Mutating a minibinder against a ribosomal-protein-alanine N-acetyltransferase

An asparagine in a surface loop, its amide able both to donate and to accept hydrogen bonds, marks this site on the ribosomal-protein-alanine N-acetyltransferase of Pseudoteredinibacter isoporae. Beside it lie an isoleucine and a helical surface that mixes leucines with polar and acidic residues.

Target sequence: MIVKPLAINHLQALLQFELENRAWFESLIEPRGDDFYTLDGVAAHIGEWVEKVHQGRAYSVLLFDEDVVVARGNLKGISDGSAEVGYRVAQQQGSKGLASLCLSHLISEARNTFKLRELQARVLDNNPASFRVLQKQGFEKFECLPESINIQGQDWNCVGLRKFPL

Starting minibinder, 82 residues: SERSSREDRKVYSEVMEKIQEEYRGLSPKDLVRIALLLIRNPDALYEFKRIFKENSDPEVIAEKIEKILRENGIDIKFTPSQ

Folding the sequences together gives this model.
Amino acid sequence: MIVKPLAINHLQALLQFELENRAWFESLIEPRGDDFYTLDGVAAHIGEWVEKVHQGRAYSVLLFDEDVVVARGNLKGISDGSAEVGYRVAQQQGSKGLASLCLSHLISEARNTFKLRELQARVLDNNPASFRVLQKQGFEKFECLPESINIQGQDWNCVGLRKFPL
Amino acid sequence: SERSSREDRKVYSEVMEKIQEEYRGLSPKDLVRIALLLIRNPDALYEFKRIFKENSDPEVIAEKIEKILRENGIDIKFTPSQ
Repeated sequence: MIVKPLAINHLQALLQFELENRAWFESLIEPRGDDFYTLDGVAAHIGEWVEKVHQGRAYSVLLFDEDVVVARGNLKGISDGSAEVGYRVAQQQGSKGLASLCLSHLISEARNTFKLRELQARVLDNNPASFRVLQKQGFEKFECLPESINIQGQDWNCVGLRKFPL
Repeated sequence: SERSSREDRKVYSEVMEKIQEEYRGLSPKDLVRIALLLIRNPDALYEFKRIFKENSDPEVIAEKIEKILRENGIDIKFTPSQ
């Protein structure tokens, strides 16, 4: 497994990862929409993230098994000593090991590179595996968020977790 | 073939990485335009590869790449990183 910063040279590998796992991710996470699942859509997406990274507002990595993306991890909204962590793992890689590895990497970067004091995460309550991964890494529930997300005709609550201090 | 397509993807990744390493000031929007061209035009992709392989002067490489891009409707100036 090799961790690499998100870059435009990863365009085709990322598109493949997102296409192959679309149904899986859409069962657990808010959908991105049809326009995203195109070469142009993913290219624009990478461009937006790279810009935020250059501005110091974000951090984004891909996990590779050889030439294949198997996971992605992000810090977003880097500001005032805090950021929101996010990750997604390929369904075929359905091991807590990759989610935990990705999360550990993000915590290390947040603490050591960005000198953050706090990380937050948001998880839908249809995803208990993600709760367990976050809790094992010292995230604690700190609020129930007021909005819910409709997935396939059902509403799911969003729960906020926080790791503080880092 | 699948083998040829996989090689094209490796060449694409290498060329785009080289562009980002050797030149500065390219906006994410401009990088996206270059990327989409090279993925959709294998002849241009392999010409970029050949130019990087056969030349060592960043200014000579930039001139040759800019010409190919202009021939494909893309007007971008390349400034060497140092």

Every structure and every effect on binding described here is computed, and none is measured.

In the starting model, binder helix 1 runs past target I8, N9 and Q12, and its R6 forms a salt bridge with target D67. Binder helix 2 covers target I8, L11, L39 and A43 and reaches D40, G47 and E51. Each design is made from the baseline, the best design so far, and is compared with it.

Design 1, Q20->S + L31->N + I39->L, is predicted to bind far worse than the starting sequence. In the baseline, binder Q20 on helix 1 hydrogen-bonds to target N9. On helix 2, binder L31 grazes target I8, and binder I39 rests against target L11, Q12 and L39. The variant cannot be placed reliably, so its contacts are unknown. Serine may be too short to reach N9, but the mutations cannot be judged separately.

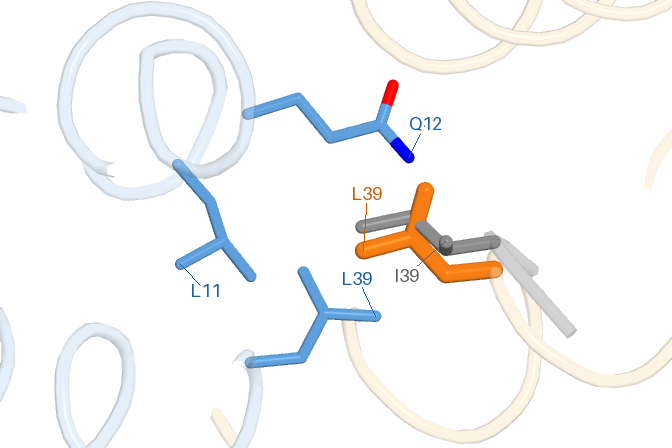
Binder I39->L beside target L11, Q12 and L39, with the old side chain in gray, the new one in orange and target residues in blue. Throughout, dashed lines are the polar contacts of just the one model drawn; the text goes by what most predictions agree on, which may be fewer bonds.

Design 2, R9->E, is predicted to be tolerated, with affinity about unchanged. Either side chain at this helix 1 position lies against target Q12, and binder L36 picks up a contact with target D40. Glutamine is neutral, which may be why reversing the charge next to it matters so little. The baseline keeps R9.

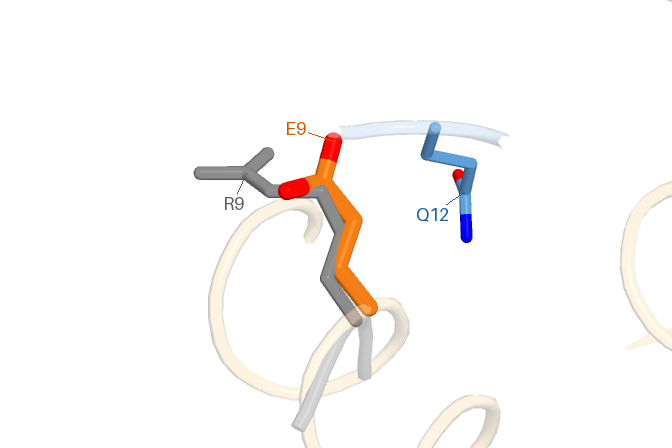
Binder R9->E next to target Q12.

Design 3, M16->R, is expected to reduce affinity greatly. The methionine on helix 1 leans on target N9, and with arginine there is no dependable model of the complex. A long, charged side chain may be hard to fit against this loop, although no new contacts are available to test that idea. The mutation is dropped.

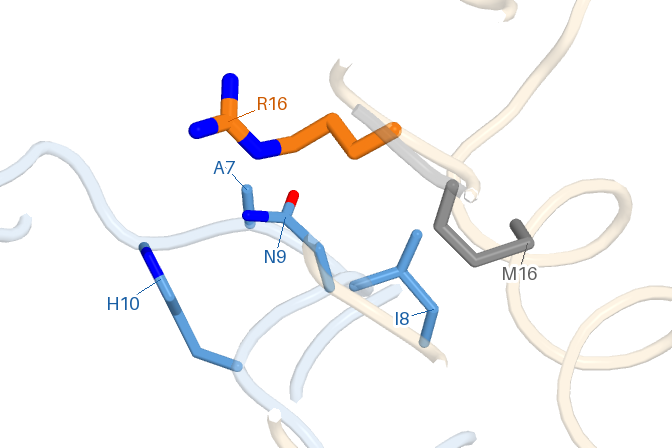
Binder M16->R, with the variant laid onto the earlier design's pose, near target A7, I8, N9 and H10.

With V32->K in design 4, predicted affinity decreases sharply. The valine on helix 2 sits against target A43. Lysine keeps that contact and extends to target D40, though without forming a salt bridge. Elsewhere, binder R6 gains a salt bridge to target E66 while binder P28 leaves target E51. The longer side chain may shift how helix 2 sits, and the baseline retains valine.

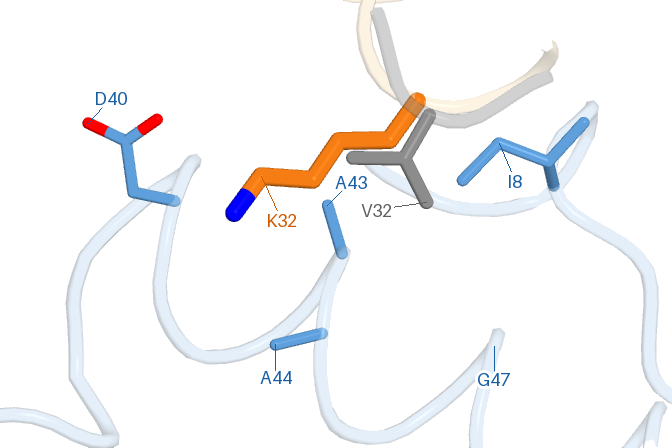
Binder V32->K among target I8, D40, A43, A44 and G47.

Design 5, E17->D, is expected to enhance affinity. Glutamate on helix 1 only brushes target N9, whereas aspartate hydrogen-bonds to it. Binder S13 now also bonds to N9 through both backbone and side chain, binder L36 meets target D40, and binder M16 eases away from N9. The charge is the same, so the likely benefit is geometric: a carboxylate held one methylene closer to the helix seems to let polar groups gather around the asparagine. This design becomes the baseline.

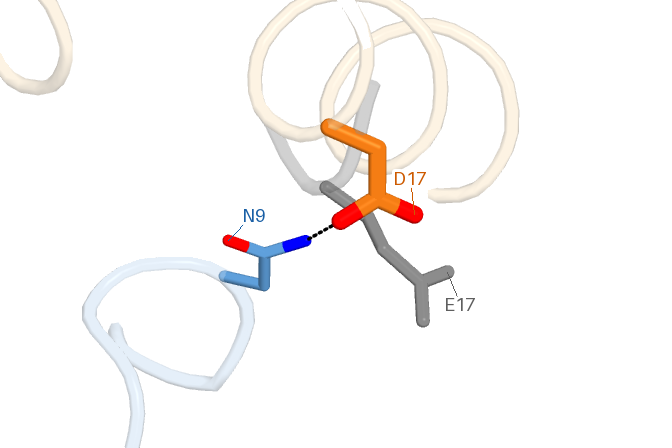
Binder E17->D next to target N9.

Design 6, Q20->I, is predicted to be highly damaging. Isoleucine cannot replace the glutamine's hydrogen bond to target N9 and only skims target I8. Binder M16 settles back onto N9, but S13 loses its bonds there and binder L36 parts from target D40. Removing one polar partner appears to unsettle its neighbors as well. Q20 stays.

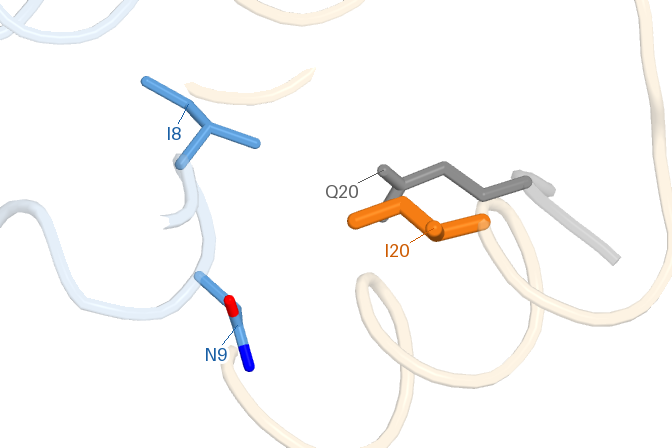
Binder Q20->I beside target I8 and N9.

Design 7, Q20->R, is predicted to bind much worse than the baseline. Like glutamine, arginine hydrogen-bonds to target N9, and the only contact lost is between binder L36 and target D40. The contacts do not explain so large a drop. A hydrogen bond from position 20 is evidently not sufficient, and glutamine is kept.

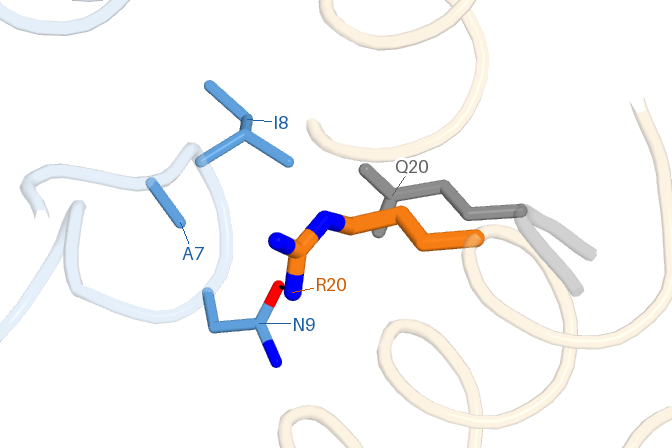
Binder Q20->R with target A7, I8 and N9.

Design 8 combines Y12->F + D17->Q + P28->K, and predicted affinity decreases steeply. In the baseline, binder Y12 hydrogen-bonds to the backbone of target I8 and lies against N9, binder D17 bonds to N9, and binder P28 on helix 2 nestles against target G47, V50 and E51. No trustworthy arrangement emerges for the variant. Phenylalanine lacks the tyrosine hydroxyl, glutamine is longer than aspartate, and lysine puts a flexible chain in place of a compact ring. Any of these could contribute, and none is carried forward.

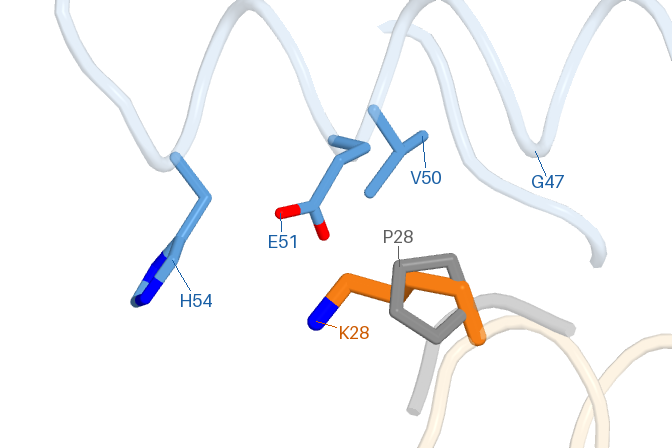
Binder P28->K facing target G47, V50, E51 and H54.

Design 9, M16->V + D17->Y + R40->Y, is expected to reduce affinity substantially. Valine sits closer to target I8 and N9 than methionine does. Tyrosine at binder position 17 touches N9 without the aspartate's hydrogen bond, and on helix 2 the salt bridge from binder R40 to target D40 becomes a hydrogen bond. Binder S13 trades its earlier bonds for one to the N9 backbone, and binder L36 leaves target L39. New contacts, such as binder Y12 on target L11, apparently do not make up for the altered polar pairings. The baseline is unchanged.

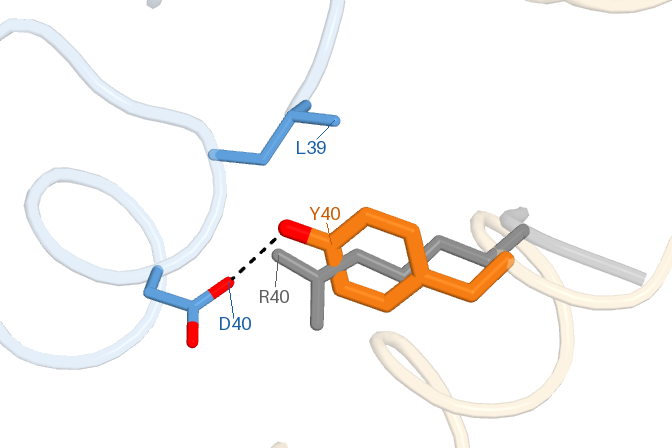
Binder R40->Y beside target L39 and D40.

In design 10, Y12->H + M16->H + V32->S is predicted to be very damaging and is set aside. Binder H12 loses the tyrosine's hold on target I8 and N9 and hardly reaches target Q12. Binder H16 rests on N9, and binder S32 hydrogen-bonds to the backbone of target A43, where valine makes a nonpolar contact. Binder Q20 and the S13 backbone both lose their bonds to N9. A looser grip on the loop is a plausible cause, though no single mutation can be blamed.

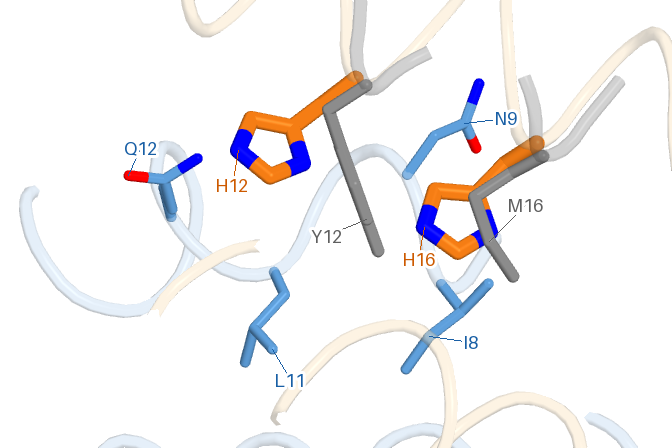
Binder Y12->H + M16->H near target I8, N9, L11 and Q12.

Design 11, A35->L, is predicted to bind far worse. The alanine on helix 2 touches target I8. Leucine reaches target L11 as well, and binder L31 and V32 close in on I8. On helix 1, however, Y12 loses its bond to the I8 backbone and its contact with target N9, and S13 loses its backbone bond to N9. Extra bulk on one helix seems to displace the other from the loop, so the baseline keeps alanine.

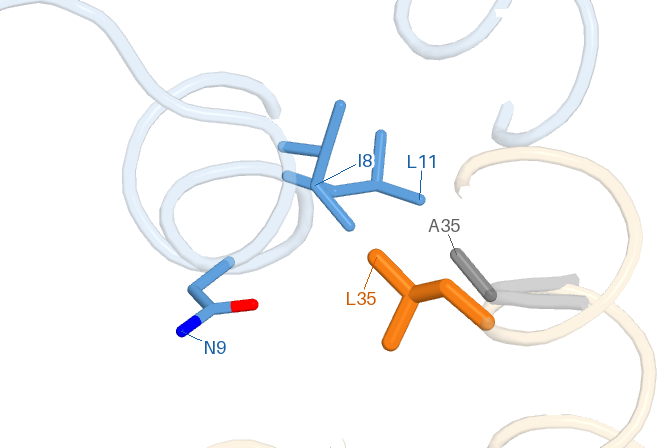
Binder A35->L with target I8, N9 and L11.

For design 12, R3->L + S4->L + D75->N, predicted affinity increases. All three are binder loop positions with no persistent target contact in the baseline. Now binder L3 lies against target Q12 and the backbone of L4 hydrogen-bonds to it, while binder I39 gives up its own contact with Q12. Binder N75 remains clear of the target. The N-terminal segment appears to extend the interface, but no mutation is isolated here. All three enter the new baseline.

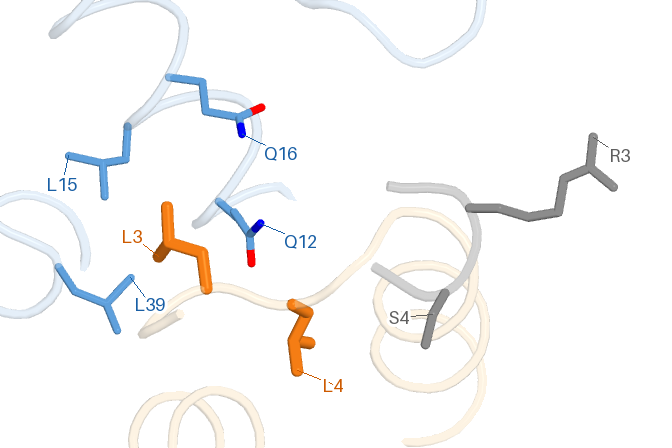
Binder R3->L + S4->L, with the old binder laid onto the new pose, near target Q12, L15, Q16 and L39.

Design 13, L3->R + L4->V + R9->K, is expected to reduce affinity markedly. Binder positions 3 and 4 both let go of target Q12, and binder I39 returns to it. Lysine at position 9 contacts Q12 just as arginine does. Since that position also accepts glutamate in design 2, release of the N-terminal loop is the likelier cause. Design 12 remains the baseline.

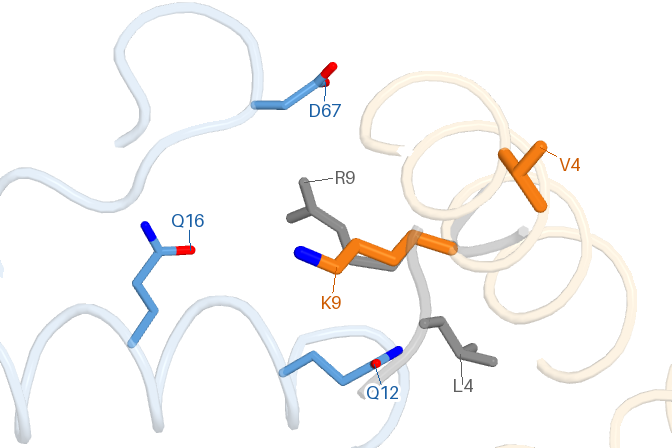
Binder R9->K + L4->V with target Q12, Q16 and D67.

Design 14, R9->L + D17->Y + A35->V, is predicted to bind worse. Binder L9 still touches target Q12, binder V35 spreads from target I8 onto L11, and binder L3 reaches target Q16. Tyrosine at binder position 17 makes no lasting contact, so the aspartate's bond to target N9 is gone, along with those from S13. Binder Y12 switches its hydrogen bond from the backbone of I8 to that of N9. As in design 11, added nonpolar contact seems a poor exchange for bonds to the loop. These mutations are not kept.

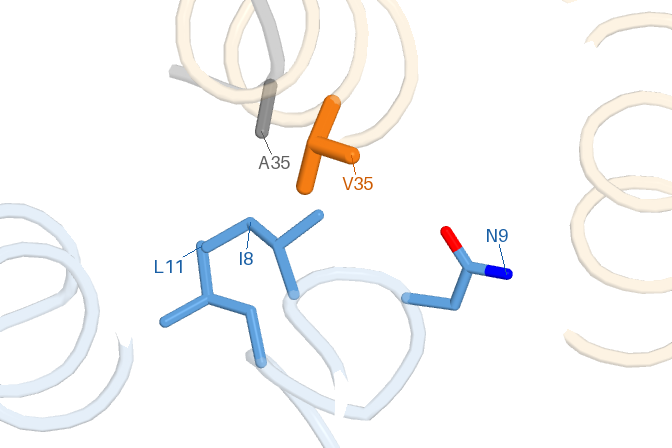
Binder A35->V beside target I8, N9 and L11.

Design 15 carries Y12->V + I39->M + R40->N and is predicted to bind far worse. In the baseline, binder Y12 bonds to the backbone of target I8, binder I39 covers target L11 and L39, and binder R40 lies along target L39 while pairing with D40. The variant's placement is too uncertain to read. Valine has no hydroxyl and asparagine no positive charge, so both helices may lose an anchor together. The baseline stands.

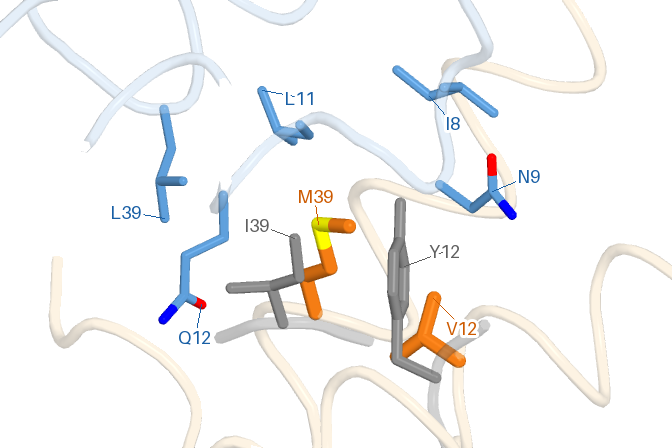
Binder I39->M + Y12->V among target I8, N9, L11, Q12 and L39.

With L4->P in design 16, predicted affinity decreases greatly. The backbone hydrogen bond to target Q12 disappears, proline makes only glancing contact, and binder I39 moves back onto Q12. Proline lacks an amide hydrogen and restricts backbone shape, and either could break the bond. Valine also loses it in design 13, alongside other mutations, which suggests that loop conformation matters. L4 is retained.

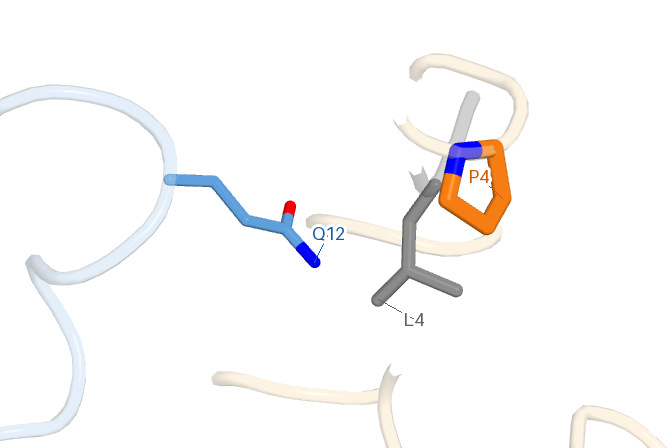
Binder L4->P next to target Q12.

The best design overall is design 12, which carries R3->L + S4->L + E17->D + D75->N. It is predicted to bind better than the starting sequence, and its interface is modelled with confidence.

Final sequence: SELLSREDRKVYSEVMDKIQEEYRGLSPKDLVRIALLLIRNPDALYEFKRIFKENSDPEVIAEKIEKILRENGINIKFTPSQ

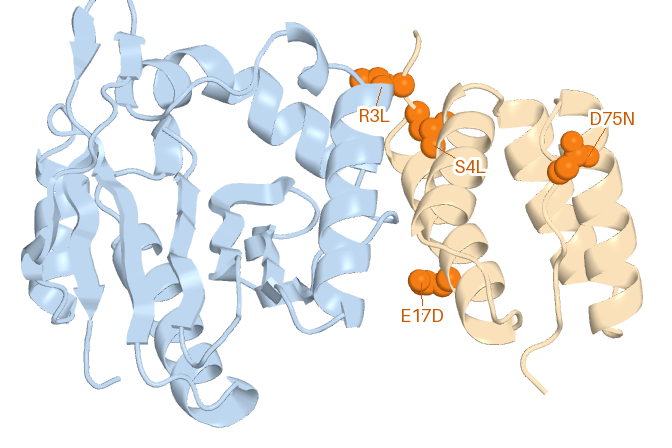
The whole final complex, with the target in pale blue, the binder in pale orange and the side chains that differ from the start as orange spheres.

The predictions favor a binder that surrounds the target's I8 and N9 loop with well-fitted hydrogen-bonding groups. On helix 1 these are tyrosine at 12 for the I8 backbone, and serine at 13, aspartate at 17 and glutamine at 20 for N9. On helix 2 they favor compact P28, V32 and A35, with nonpolar L36 and I39 over the target's leucines, although several of these positions are never varied alone. Binder R6 and R40 supply positive charges opposite target D67 and D40. Leucines at binder positions 3 and 4 bring the N-terminal loop onto target Q12, while position 9 accepts either charge.

The predictions disfavor arginine at binder position 16, isoleucine or arginine at 20, lysine at 32, leucine at 35 and proline at 4. Tyrosine at 17 appears only in combinations, and both are predicted to bind worse. More broadly, they disfavor extra bulk or nonpolar contact that comes at the cost of the hydrogen bonds around target N9.